The starting design was an 88-residue helical minibinder, modelled against a bacterial DUF2493 domain-containing protein.

Target sequence: MRLLVCGGRDFTDTLAVFGALDRAHAKREITLVIHGACPTGADNLAEKWAKSREIPYLGHPAPWKLYDKAAGPMRNRAMLEEWKPEGVVAFPGGSGTADMVRRARDAGVTVWEPCK

Starting binder sequence: DRELERFIARTERLLRRLARKHPQLKELILVFRGYAPGKSVNVPLLRKRIRAVGTGEAERFLRLFKELRPLLREEWRRRRARGEPVSQ

Here is the predicted structure of the unmutated complex.
Amino acid sequence: MRLLVCGGRDFTDTLAVFGALDRAHAKREITLVIHGACPTGADNLAEKWAKSREIPYLGHPAPWKLYDKAAGPMRNRAMLEEWKPEGVVAFPGGSGTADMVRRARDAGVTVWEPCK
Amino acid sequence: DRELERFIARTERLLRRLARKHPQLKELILVFRGYAPGKSVNVPLLRKRIRAVGTGEAERFLRLFKELRPLLREEWRRRRARGEPVSQ
């Protein structure tokens, strides 16, 4: 399963992220972790999890320098279109996380919110 | 640069052939396509898994990818230079 992970840049609960991803992985093998390449929060923890479990990962940063505030939504759309995640795990976050969840659901991709 | 694009395409076609014969490599096609400056992809794992196949075709991919990496990095440097404020 290609899995997109999102959440707030301030969501630093390693045990919550690792626990949820381990449970998801045990239920359906995760073959690729896709994330927004934020250096903190859920993206950073998802990459660390993938490294520690020897799972491929792909971090796709937003083009902040070129598109400023539009960059986040553009990156979220690109991740769905280019990398075709089969599922999304969303940890607590702000408007960027809400945008990713909305886009995923609109595209018919199942979203798991393990901390709700 | 057409020649770089052809090299990328040739290298990707070889990886796709390997992935057809070795389905465990399937997601590494996306890792390869995502390899660009600024994106974070697991190159060490890609190389490790391809090397483990242990065939001449796998070794040829590793050689092509080794040659391709510096060309991709240089192209990114050139594009960044063109995209700096003076181009706007």
């Amino acid at each position: 399963m290609r899995l997109l992970v999102c959440g707030g840049r301030d969501f630093t609960d390693t045990l919550a992220v690792f626990g949820a991803l381990d449970r998801a992985h045990a239920k359906r093998e995760i073959t690729l972790v896709i994330h927004g390449a934020c250096p903190t929060g859920a993206d950073n923890l998802a990459e660390k999890w993938a490294k520690s479990r020897e799972i491929p990962y792909l971090g796709h940063p937003a083009p902040w320098k070129l598109y400023d505030k539009a960059a986040g939504p553009m990156r979220n759309r690109a991740m769905l279109e280019e990398w075709k995640p089969e599922g999304v795990v969303a940890f607590p976050g702000g408007s960027g996380t809400a945008d990713m969840v909305r886009r995923a659901r609109d595209a018919g991709v199942t979203v798991w919110e393990p901390c709700k | 640069d057409r020649e770089l694009e052809r090299f990328i395409a040739r290298t990707e076609r070889l990886l796709r052939r390997l992935a057809r014969k070795h389905p465990q490599l399937k997601e590494l096609i996306l890792v390869f396509r995502g390899y660009a400056p600024g994106k974070s992809v697991n190159v060490p794992l890609l190389r490790k898994r391809i090397r483990a196949v242990g065939t001449g075709e796998a070794e040829r991919f590793l050689r092509l990818f080794k040659e391709l990496r510096p060309l991709l990095r240089e192209e990114w440097r050139r594009r960044r230079a063109r995209g700096e404020p003076v181009s706007q």

All structures and judgements of binding here came from computation, not experiment.

The binder's central loop lay along a target strand, with Ser40 and Asn42 making backbone hydrogen bonds to target Gly59 and Tyr57. Binder helix 2 met target Arg2, Thr31 and Leu32, while helix 3 covered target Glu54 to Pro56. Each round edited the incumbent, the best binder so far.

## Round 1: N42I

N42I replaced the loop asparagine that paired with target Tyr57 and rested against it. The variant was far inferior by the score and had no reliable docked pose. Although backbone pairing does not require asparagine, a β-branched residue may have distorted the loop.

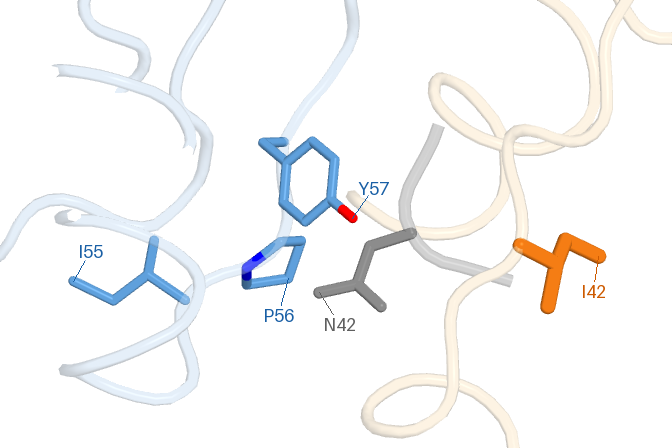
N42I near target Ile55, Pro56 and Tyr57, with the old side chain gray, the new one orange and target residues blue. Throughout, dashed lines are the polar contacts of just the one model drawn; the text follows the consensus of the predictions, so the two can differ.

## Round 2: L45S

In helix 3, L45S exchanged a leucine that lay against target Glu54, Ile55 and Pro56. By the score, serine was greatly inferior. The binder could not be placed with confidence, probably because serine was too short to cover this patch.

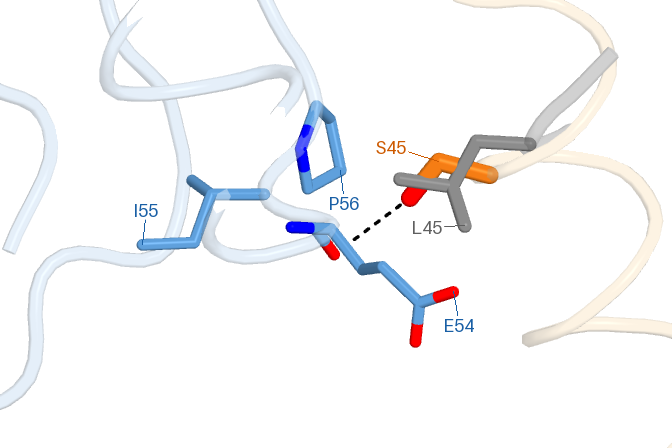
L45S beside target Glu54, Ile55 and Pro56.

## Round 3: E27L/R33M/L45Y

E27L/R33M/L45Y altered the same leucine and two helix 2 residues: Glu27, which formed a salt bridge with target Arg2 and a hydrogen bond with Thr31, and Arg33, which grazed target Glu82 and Trp83. The combination scored as far inferior. No dependable pose emerged. Losing the salt bridge may have mattered, but no edit was isolated.

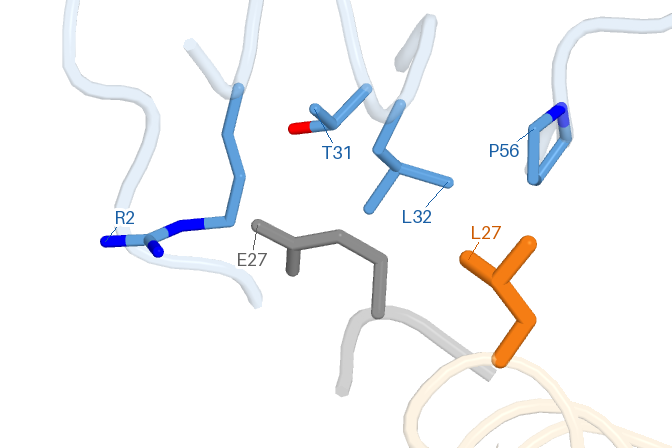
E27L, overlaid on the earlier pose, with target Arg2, Thr31, Leu32 and Pro56.

## Round 4: E27S/L30V/K39V

E27S/L30V/K39V changed the partner of target Arg2, a leucine touching target Leu32, and a lysine lying across target His60, Pro61 and Trp83. This variant was inferior by the score. Ser27 hydrogen-bonded to the target's Thr31 backbone, Val30 touched its Leu32 and Trp83, and Val39 reached only its Leu58. The missing salt bridge or the lost lysine contacts could explain the decline.

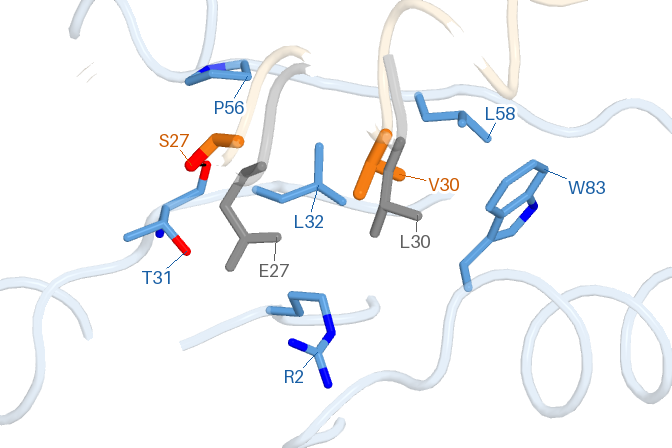
E27S/L30V among target Arg2, Thr31, Leu32 and Trp83.

## Round 5: R80E

R80E reversed a charge in helix 4, at a position without lasting target contact. The score was essentially unchanged, and the starting design remained the incumbent. Glutamate also stayed out of the interface, which probably explains the indifference.

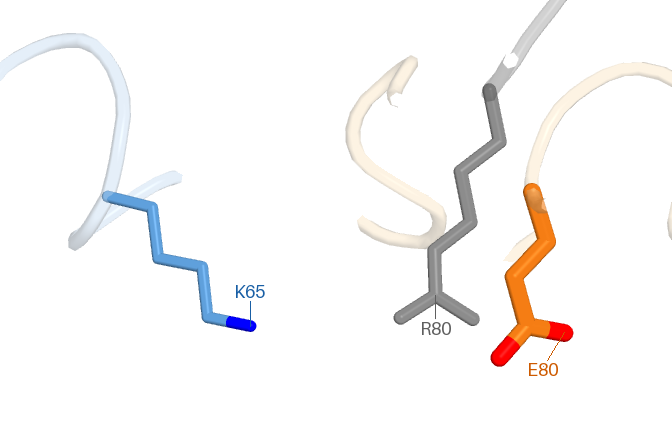
R80E with target Lys65.

## Round 6: E27D

E27D shortened the acid that engaged target Arg2 and Thr31. It proved superior by the score and was carried forward. Asp27 kept both interactions, while binder Leu30 gained contact with target Trp83 and binder Arg49 left target Pro56. The shorter acid may have seated helix 2 more favorably.

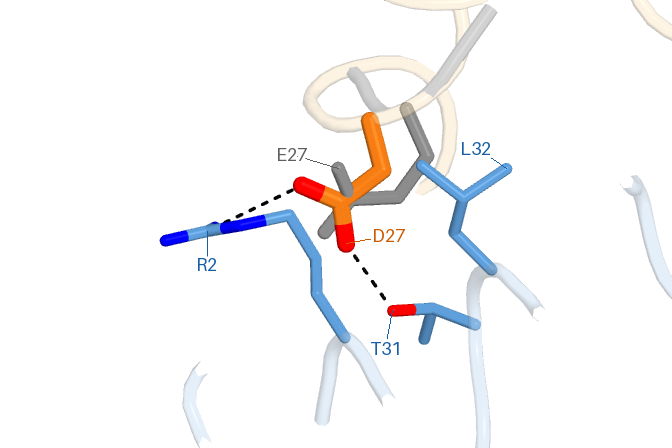
E27D beside target Arg2, Thr31 and Leu32.

## Round 7: D27Y

D27Y put an aromatic ring where aspartate met target Arg2 and Thr31. The result was far inferior by the score, with no trustworthy pose. Tyrosine cannot form the salt bridge, and its bulk probably fitted poorly.

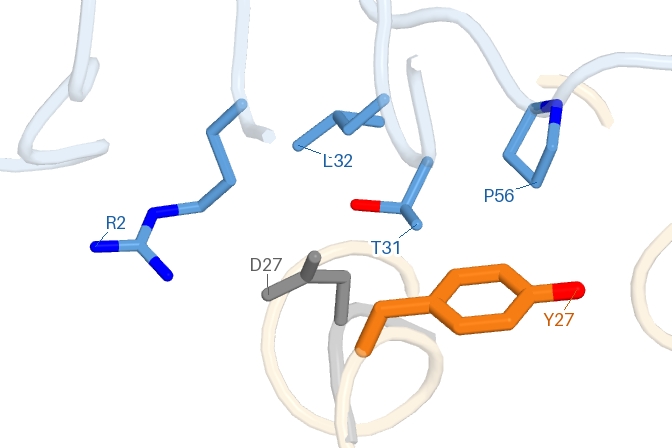
D27Y with target Arg2, Thr31, Leu32 and Pro56.

## Round 8: F7L

F7L changed a helix 1 residue that had no persistent target partner. The variant scored about level with the incumbent and was not retained. Leu7 likewise stayed off the target, and presumably served the fold similarly.

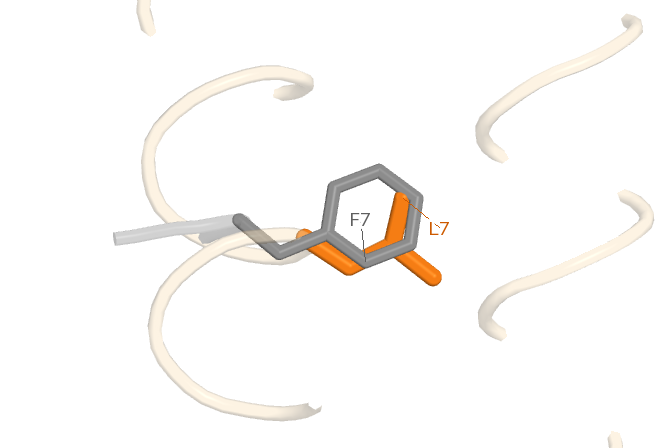
F7L, with no target residue close enough to draw.

## Round 9: V41L/R49I/Q88A

Before V41L/R49I/Q88A, binder Val41 touched target Leu58, binder Arg49 hydrogen-bonded to the target's Glu54 backbone, and the terminal glutamine had no regular contact. The score marked the variant as far inferior. Its placement was uncertain; crowding in the loop or loss of the hydrogen bond were plausible causes that could not be separated.

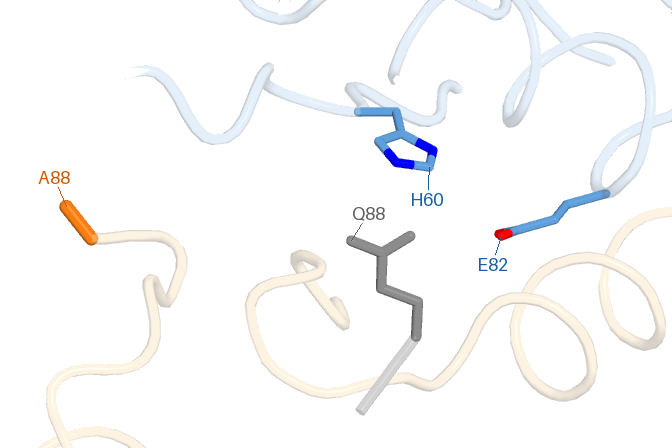
Q88A, overlaid on the earlier pose, with target His60 and Glu82.

## Round 10: L14V/K39Y

L14V/K39Y altered a helix 1 leucine outside the interface and the loop lysine, which then touched target His60 and Trp83. Superior by the score, this variant became the incumbent. Tyr39 hydrogen-bonded to target His60 and lay against it and Pro61, while binder Val14 remained uninvolved. A ring offering both packing and a hydroxyl may suit this site, although neither edit was tested alone.

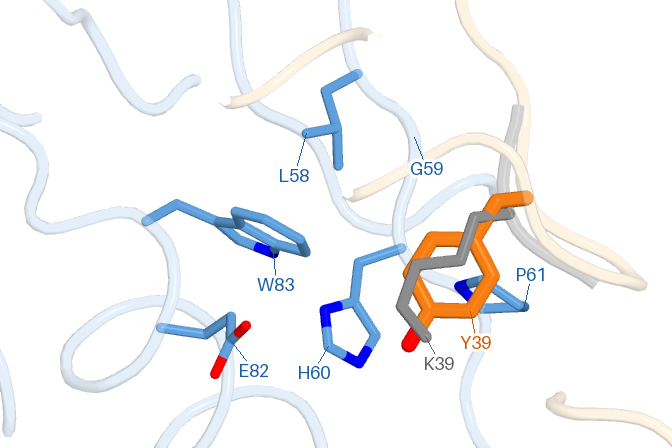
K39Y among target Leu58, His60, Pro61 and Trp83.

## Round 11: L45Y

L45Y, now alone, replaced the leucine covering target Glu54, Ile55 and Pro56. Tyrosine was superior by the score and was kept. It touched only Glu54 and Pro56, but binder Tyr39 gained target Trp83, and binder Pro85 reached target Pro61 and Ala62. Binder Asn42 lost its backbone bond to target Tyr57. The benefit may therefore have come from a shift in overall seating.

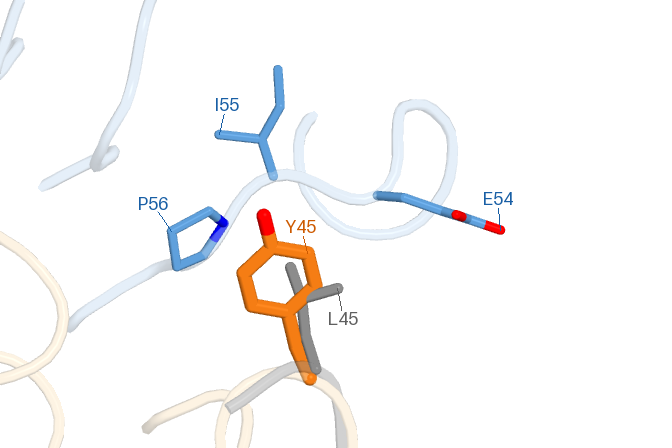
L45Y beside target Glu54, Ile55 and Pro56.

## Round 12: Y39N/V41W/N42L

Y39N/V41W/N42L rewrote the central loop, where the tyrosine met target His60, Pro61 and Trp83, the valine met Leu58, and the asparagine met Tyr57. By the score it was far inferior. No convincing pose remained, suggesting that the loop had stopped matching the target strand, though no single edit could be blamed.

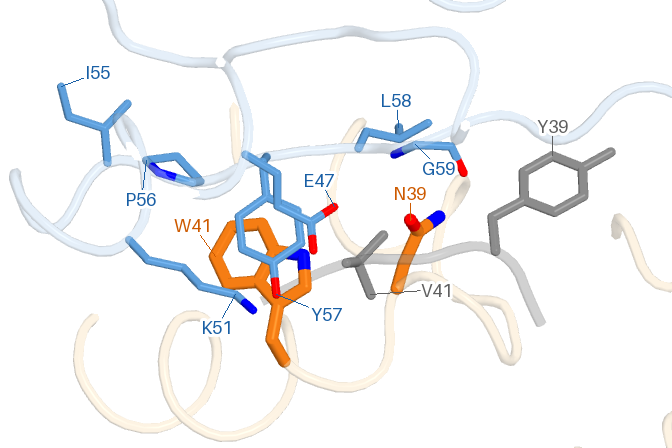
Y39N/V41W, overlaid on the earlier pose, near target Tyr57, Leu58 and Gly59.

## Round 13: Y45K

Y45K substituted lysine for the ring resting on target Glu54 and Pro56. The two were comparable by the score, so tyrosine stayed. Lys45 kept both contacts and added a salt bridge to Glu54, while binder Arg49 regained target Pro56. Lysine's long carbon chain probably stood in for the ring, with the charge pair adding little net benefit.

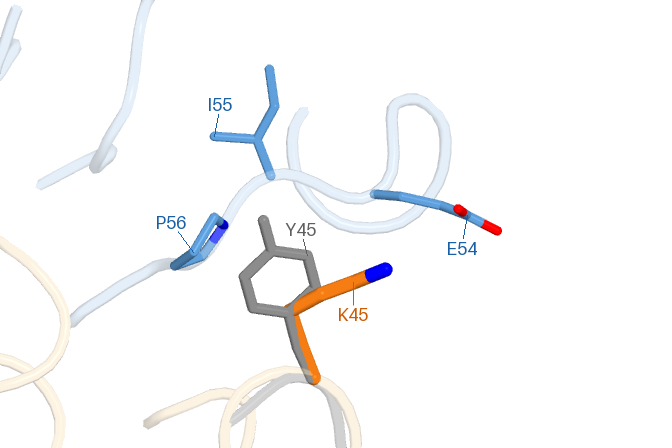
Y45K with target Glu54, Ile55 and Pro56.

## Round 14: P85A

In the binder's tail, P85A replaced a proline that lay on target Pro61, Ala62 and Pro63. Alanine was far inferior by the score. It held no stable contact, and binder Tyr39 lost target Trp83. Proline's rigid ring likely both supplied packing surface and positioned the tail.

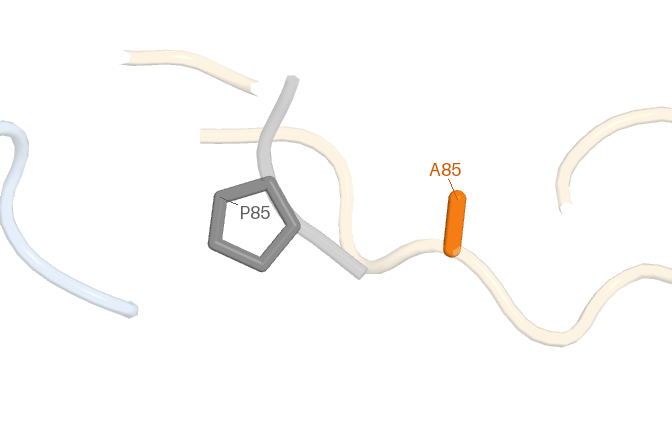
P85A, with the old binder overlaid on the new pose and no target residue close enough to draw.

## Round 15: G34A/Y45L/R47I

G34A/Y45L/R47I changed a helix 2 glycine that skimmed target Leu58 and Trp83, the tyrosine on target Glu54 and Pro56, and a helix 3 arginine outside the interface. The set was superior by the score, and all three edits were retained. Ala34 settled against target Leu58 and Trp83, binder Leu45 recovered target Ile55, and binder Asp27 added target Leu32. Alanine's methyl may have filled a hydrophobic gap and steadied the helix, but its contribution was not isolated.

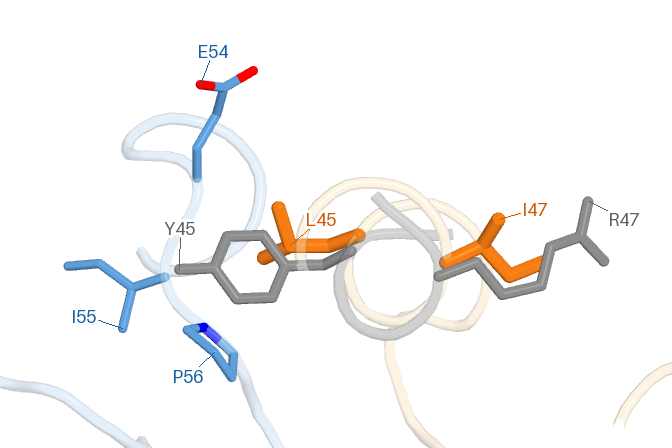
Y45L/R47I near target Glu54, Ile55 and Pro56.

## Round 16: V41W

V41W enlarged the loop valine that sat against target Leu58. The variant was inferior by the score, leaving the incumbent in place. Trp41 only brushed target Tyr57, and binder Tyr39 lost its hydrogen bond to target His60, although binder Ser40 and Arg49 gained packing with target Gly59 and Pro56, respectively. The indole was probably too large for valine's site.

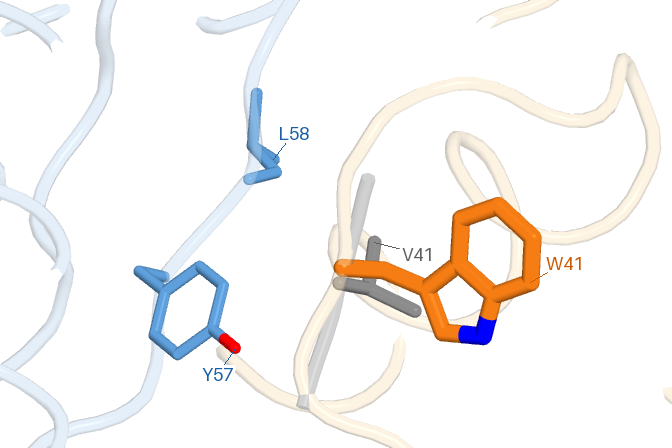
V41W beside target Tyr57 and Leu58.

## The best design and what the target favored

The round 15 variant was best overall. It carried L14V/E27D/G34A/K39Y/R47I, was far superior to the start by the score, and had a confidently predicted interface.

Final binder sequence: DRELERFIARTERVLRRLARKHPQLKDLILVFRAYAPGYSVNVPLLIKRIRAVGTGEAERFLRLFKELRPLLREEWRRRRARGEPVSQ

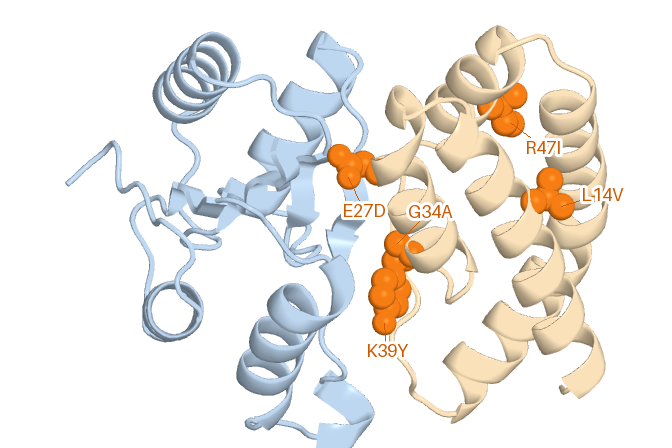
The whole final complex, with the target pale blue, the binder pale orange and side chains differing from the start as orange spheres.

In helix 2, the predictions favored an acid at position 27 facing target Arg2, with aspartate ahead of glutamate. The best design also laid nonpolar Leu30 and Ala34 on the target's Leu32, Leu58 and Trp83 surface. In the central loop, the favored arrangement had aromatic Tyr39 at target His60, Ser40 hydrogen-bonded to target Glu47 and Gly59, compact Val41 at target Leu58, and Asn42 at target Tyr57. Support for Ala34 and Tyr39 came only from combined edits.

In helix 3, the predictions called for a side chain at position 45 long enough to cover target Glu54 and Pro56, as leucine, tyrosine and lysine were, with binder Lys48 and Arg49 making polar contacts to Glu54. In the tail, they favored Pro85 against target Pro61 to Pro63. They argued against tyrosine at binder position 27, tryptophan at 41, isoleucine at 42, serine at 45 and alanine at 85, whereas single edits outside the interface made little difference.